Client: A tryptophan in one of the target's loops stands out at this site, with the binder's first helix lying against it. The target is a glycoside hydrolase family 5 domain-containing protein from the Terrabacteria group, and the binder is a two-helix, 69-residue minibinder.

Target sequence: MKRRWTEEEAWAWYTARPWISGFNFIPSGSMTGSLWLFQEYGHKEAFRDAAREIALAAELGFNSIRMVLPFEVYRQEKEAFFRHMDEFLELLGEYDITLMPVLFGDCCVPREKYRTPRLGPQPEPVPGYFGGSPVTPFDDSTQSGESIGYSITDDPENRPVIEEYIKELASRYGQDPRILMWNVWNEAGNSGRLSRSLPMMEVVFTWLREANVMQPLTADVWGAGADNPYGWLKKPGIYAEIEEHSIALSDIITFHYYGDYTHSRQYVEFLRRFNRPLINTEWLHRPFRSLIQTHLPMWKKEGVGSYFFGFVNGKSQFNYVWEFIKKLPDIDTSLWMHDIFHEDFRPYDREEIEVIRECNRDKTLPENIGRMKRN

Starting binder: MSEAEREPKRKVVEFFLEFFQNMLRGLRKLLAEARRDPSVTEWEIRLIEKDVAAVEKAVREYEEELRKY

This is the structural model for those sequences.
Amino acid sequence: MKRRWTEEEAWAWYTARPWISGFNFIPSGSMTGSLWLFQEYGHKEAFRDAAREIALAAELGFNSIRMVLPFEVYRQEKEAFFRHMDEFLELLGEYDITLMPVLFGDCCVPREKYRTPRLGPQPEPVPGYFGGSPVTPFDDSTQSGESIGYSITDDPENRPVIEEYIKELASRYGQDPRILMWNVWNEAGNSGRLSRSLPMMEVVFTWLREANVMQPLTADVWGAGADNPYGWLKKPGIYAEIEEHSIALSDIITFHYYGDYTHSRQYVEFLRRFNRPLINTEWLHRPFRSLIQTHLPMWKKEGVGSYFFGFVNGKSQFNYVWEFIKKLPDIDTSLWMHDIFHEDFRPYDREEIEVIRECNRDKTLPENIGRMKRN
Amino acid sequence: MSEAEREPKRKVVEFFLEFFQNMLRGLRKLLAEARRDPSVTEWEIRLIEKDVAAVEKAVREYEEELRKY
């Protein structure tokens, strides 16, 4: 559509489909990011891993995945990018699984640590580090407040190639039903950026609206750190001006919340005031007591779409906690933070798999969702 | 509330207070640099000013919270 959807249009779209149940996907044989799936080098192996893991997801009854698209593969190997995107969409389509692509985001390293991703052979992960590297947005000074993250969207000289990227994606996939929705911006304001991304975020939304894409557009809200495990300290709400803008731009309200059951429910209650469908696009953090056993049945009962973080543990090492939270009291680092399977597809916890199967068996949304809940 | 219950909560509040204090120092430096750069628009400067005010408010709120523990 050429404009932000009305509430009625958003609810009509949401209720015309089953409950959305998925996860954030990176193949287990890949480090952080999706470069390995999309670049020429090593694609065959990455795609084989993806095909096995998507088949597992389908068997568990998942119907969608969320994934960051690798802009640098587009910039450096455009032909490969689109060939591998098409191949991956075909794989997903065989299982009736949709994609939520993430375009940009504010989980960033500072400018002095930023290096343009290099395609080709990738290093082995450094053991013990989330993301497979001690230099990540989550183990960096941006998560201690000491630095402000850098985005390639900050540089005006990148504007023409970013515009071409977004318009080309819209031209190829803007009418493709295998794309569920566009996650235009991830965690706007993270890495100390606050309102810094707003100008470019508005521009990208405008380009997608002008292209008249059929899918809803969203920029997720994350409470600007309110999703900590200590909900007694900061109640769920909107705590950054950039998040008010994210909601105002979005057709569907997407959010990240890694907090416990009680505070997760409170955040849903708060967000319902906007009278739009809700989708939790990042959760599952066992040390924070964000748990499949308690939370997934709650998302289903509330008619909230769900994408938990991680799937098959591998080179991204999403089982390790973020370095910056190790200073907090009572963080149990013996628990896997994310992921639900070992590399060999043994469950981390068989009870989690039982709950997933039960929740995914019947994806009928609650009756009269949205029409019966005001504020 | 016992000291055993209070100390963990104090540590959490101290962690977030330090985070926002660090961020405030970085933002104030960014604002000073932006004001000296003729290529930075007045609108961009106002965005940074709003972020500084929001973080200043967060620091005050966490300072108040810390006094409880």

Consultant: That is target W232, which meets binder K9, V12 and V13. Every structure and outcome here is computed, and none comes from an experiment. Each variant is compared with the baseline, the best design so far. Residues belong to the binder unless I call them the target's.

Client: What is the verdict on F16→L with W43→M?

Consultant: Neutral, as predicted, so the baseline stays. F16 rests on target N228 and L233, while the smaller leucine only grazes target D227. Methionine keeps the contact W43 makes with target P199. New contacts, from F20 to target I238 and from Y62 to the target's D227 backbone, may offset the lost ring.

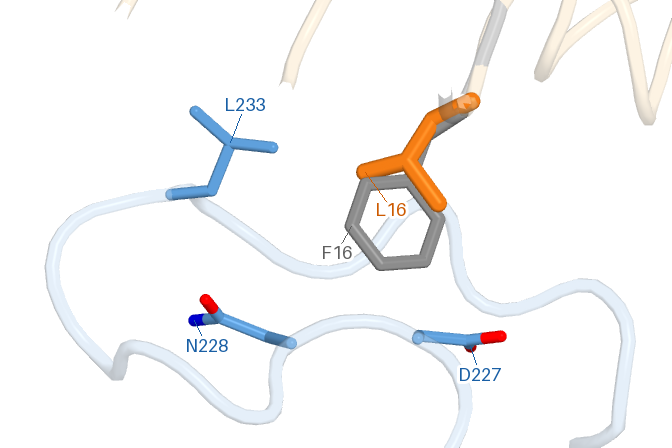
F16→L beside target D227, N228 and L233, with the old side chain gray, the new one orange and target residues blue. The close-ups each come from a single predicted structure, whose polar contacts are dashed; a bond that most other predictions lack is treated as absent in the text.

Client: Are K11→F, V13→I, M23→K and E65→L together expected to increase affinity?

Consultant: No; a large decrease is expected, and they are dropped. In the baseline, K11 touches target P329, V13 target W232 and L233, M23 target L194, and E65 target L233. The variant has no reliable placement, so its contacts are unknown. A charged lysine beside nonpolar target L194 is one plausible cost.

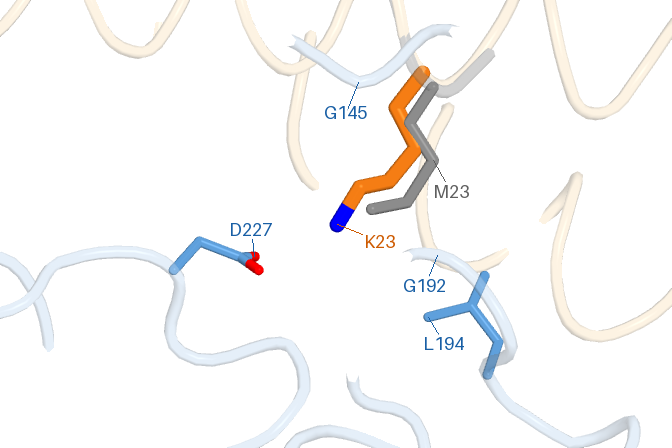
M23→K with target G145, G192, L194 and D227.

Client: I'm thinking about K29→R and L30→D. Worth it?

Consultant: Probably, yes. A gain in binding is predicted, and this becomes the baseline. L30 leans on target I148, whereas aspartate forms a salt bridge with target R196. Neither residue at 29 holds a steady contact here. The charge pairing may help, but its share is not isolated.

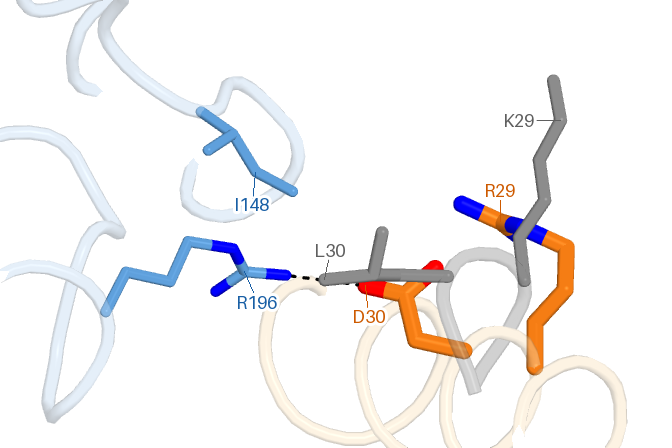
L30→D and K29→R with target I148 and R196.

Client: Does the variant with F20→Y, L27→N and S39→F bind more tightly than the baseline?

Consultant: Yes, it is predicted to, and all three carry forward. F20 has no steady partner, but tyrosine lies against target D227, P236 and I238, a mixed patch that may suit a ring with a polar tip. N27 trades leucine's packing on target L194 for light contacts, and loop position 39 stays off the interface. F16 also gains target P229, and L47 target L198. No single substitution can take the credit.

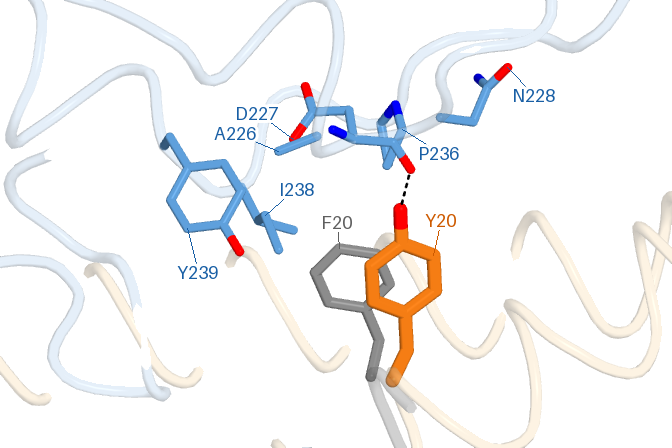
F20→Y with target D227, P236, I238 and their neighbors.

Client: And the verdict on D30→A with D51→E?

Consultant: Detrimental in the prediction, so neither is kept. Alanine loses the salt bridge to target R196. D51, on the second helix, hydrogen-bonds to both the backbone and side chain of target S195, while glutamate keeps only the backbone bond. M23 and L47 also lose their packing on target L194 and L198, respectively. Glutamate may be too long for this spot.

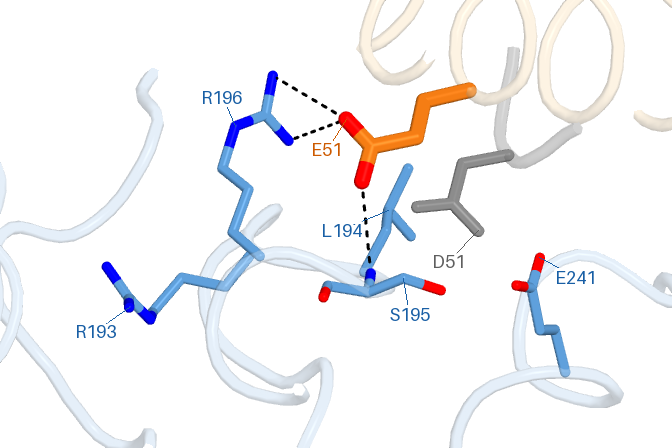
D51→E with target L194, S195 and R196.

Client: Should I expect higher affinity from P8→Y, K9→V, N27→T and Y62→I?

Consultant: No; a large decrease is expected, and the baseline stands. Y8 keeps target P329 and adds target D330, and T27 settles on target L194. But V9 scarcely reaches target W232, and I62 gives up tyrosine's contacts with target L233 and P236. V12 also loses target W232, and E65 target L233. A looser hold on that loop is a likely explanation.

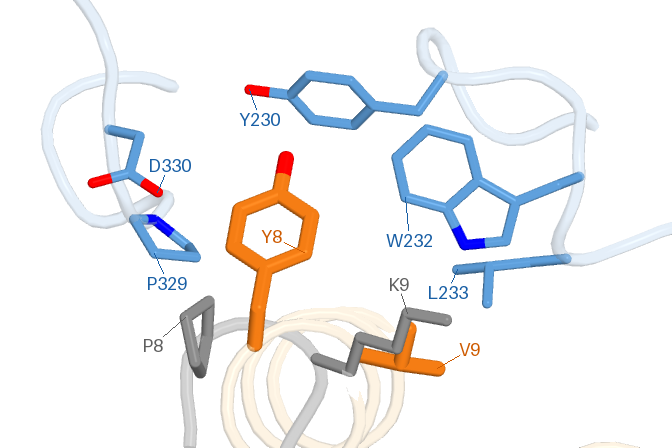
P8→Y and K9→V with target W232, P329 and D330.

Client: Would L47→S, K50→E and A54→S be worthwhile?

Consultant: Not for binding; little change is expected, so they are left out. Serine at 47 loses packing on target L198 and E241, and serine at 54 loses a faint touch on target I238. E50 replaces a salt bridge to target E241 with a nearby like charge. That looks costly, and the contacts do not explain why it is tolerated.

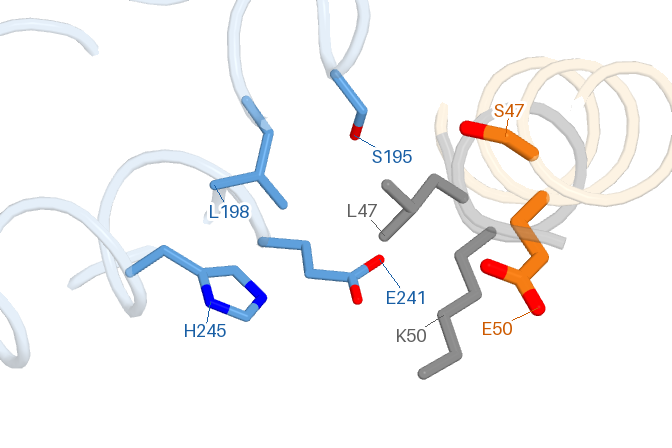
L47→S and K50→E with target S195, L198 and E241.

Client: Does N22→L with D30→I give tighter binding than the baseline?

Consultant: No, predicted binding is far weaker, and the pair is discarded. N22 hydrogen-bonds to the target's S144 backbone, and D30 pairs with target R196. Neither nonpolar side chain can make those bonds, but the variant cannot be placed with confidence, so the cause remains uncertain.

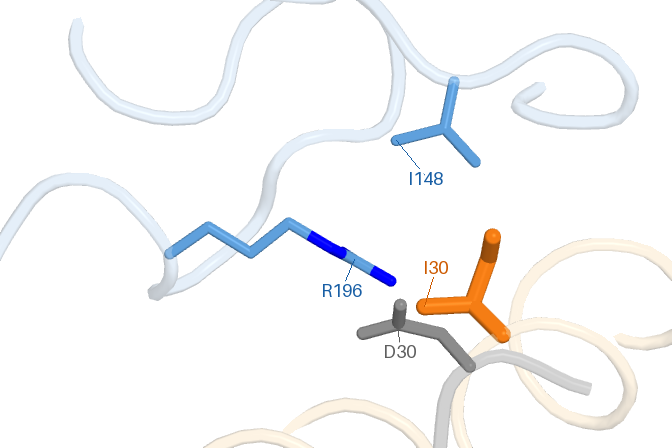
D30→I with target I148 and R196.

Client: What verdict do K9→L, A58→S and Y69→P get?

Consultant: Strongly detrimental, by prediction; the baseline is unchanged. K9 lies along target W232, which leucine only brushes. A58 sits on target P236, while serine merely skims target K234 and Y239. Proline removes the terminal tyrosine's light contact with target W232. Again, weaker packing on this loop may be responsible.

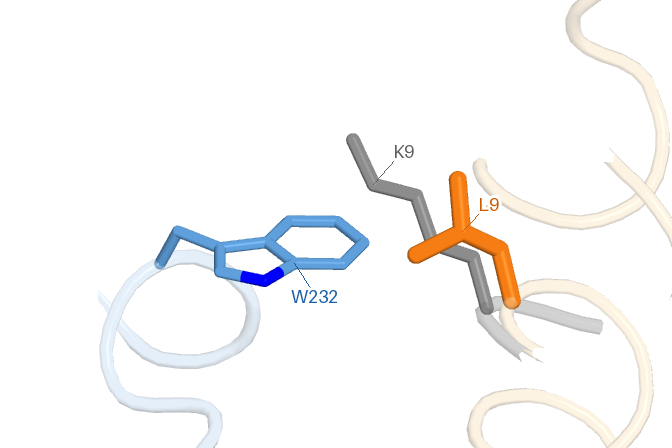
K9→L with target W232.

Client: Is D30→L with K50→R expected to raise affinity?

Consultant: No; essentially no change is expected, so D30 and K50 stay. Leucine keeps the contact with target I148 but loses the bridge to target R196, while arginine preserves the bridge to target E241. So the charge at 30 seems dispensable here, unless R50 compensates. That shifts suspicion toward D51→E and N22→L in the earlier pairs, without proving it.

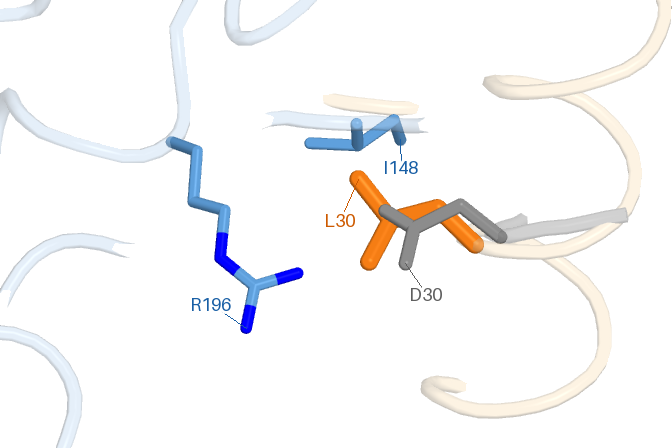
D30→L with target I148 and R196.

Client: I'm considering F16→L, Y20→W, L47→K and E61→T. Worth it?

Consultant: Probably not; binding is predicted to fall, and none is adopted. F16 spans target D227 through Y230, of which leucine retains only D227. W20 leaves tyrosine's patch for target Y239, K47 makes only glancing contacts, and T61 loses a salt bridge to target K234. D51 also packs less on target S195. New contacts from M23 and Y69 apparently do not make up for these losses.

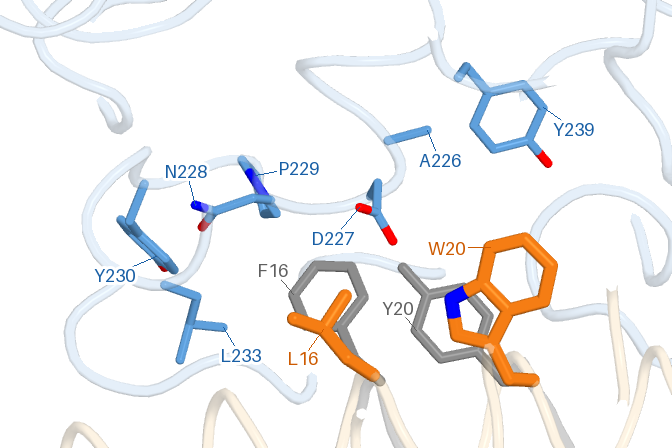
F16→L and Y20→W with target D227, N228, P229, Y230 and Y239.

Client: With P8→W, E33→R, W43→R and K57→Y, does the binder hold the target more tightly?

Consultant: Yes, modelled binding is tighter, making this the new baseline. P8 meets only target P329, whereas the broad tryptophan ring also reaches target Y230, W232 and D330. Positions 43 and 57 go from no steady contact to having partners: R43 forms a salt bridge with target E202, and Y57 hydrogen-bonds to target K234 and rests on target P236. Position 33 stays uninvolved, while D51 gains a bridge to target R196. Several of these additions may share the benefit.

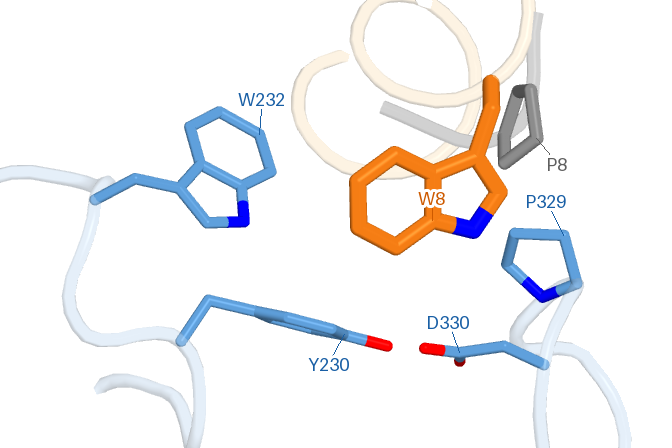
P8→W with target Y230, W232, P329 and D330.

Client: Your verdict on Y20→G with N22→G?

Consultant: Predicted to be neutral, so the baseline stays. The glycines lose hydrogen bonds to the target backbone at D227 and S144, along with most of the packing at both positions. F16 gains target L233 and E61 target P236, but other contacts disappear, so the tolerance is not well explained. It does suggest that losing N22's bond is not enough to account for the drop with N22→L and D30→I.

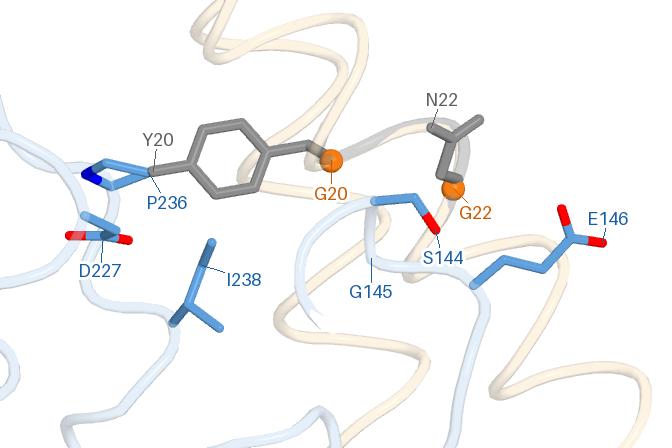
N22→G and Y20→G with target S144, G145, E146, D227, P236 and I238.

Client: Which design is best overall?

Consultant: The one carrying P8→W, F20→Y, L27→N, K29→R, L30→D, E33→R, S39→F, W43→R and K57→Y. It is predicted to bind far better than the start, with a confidently modelled interface.

Final binder: MSEAEREWKRKVVEFFLEFYQNMLRGNRRDLARARRDPFVTEREIRLIEKDVAAVEYAVREYEEELRKY

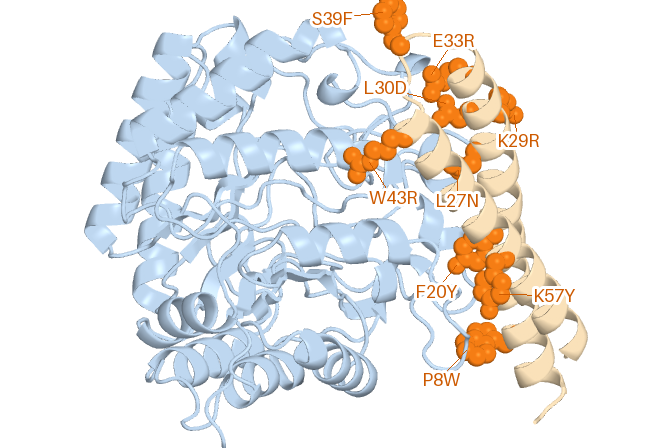
The whole final complex, with the target pale blue, the binder pale orange and side chains that differ from the start as orange spheres.

Client: So what does this target want from a binder?

Consultant: The predictions favor broad packing on the target loop from D227 to I238 and on nearby target P329. The first helix supplies aromatic W8 and F16, compact V12 and V13, and the long chain of K9. The second supplies aromatic Y57 and Y62 and small A58. Beyond that patch, they favor a short acid at 51 for target S195 and a positive residue at 43 for target E202.

Positions 20, 30 and 50 look more forgiving than their contacts suggest. The predictions argue against combinations that thin the packing on target W232, L233 and P236, and more tentatively against lysine at 23, leucine at 22 and glutamate at 51. Because every variant combines substitutions, each single-position preference remains an inference.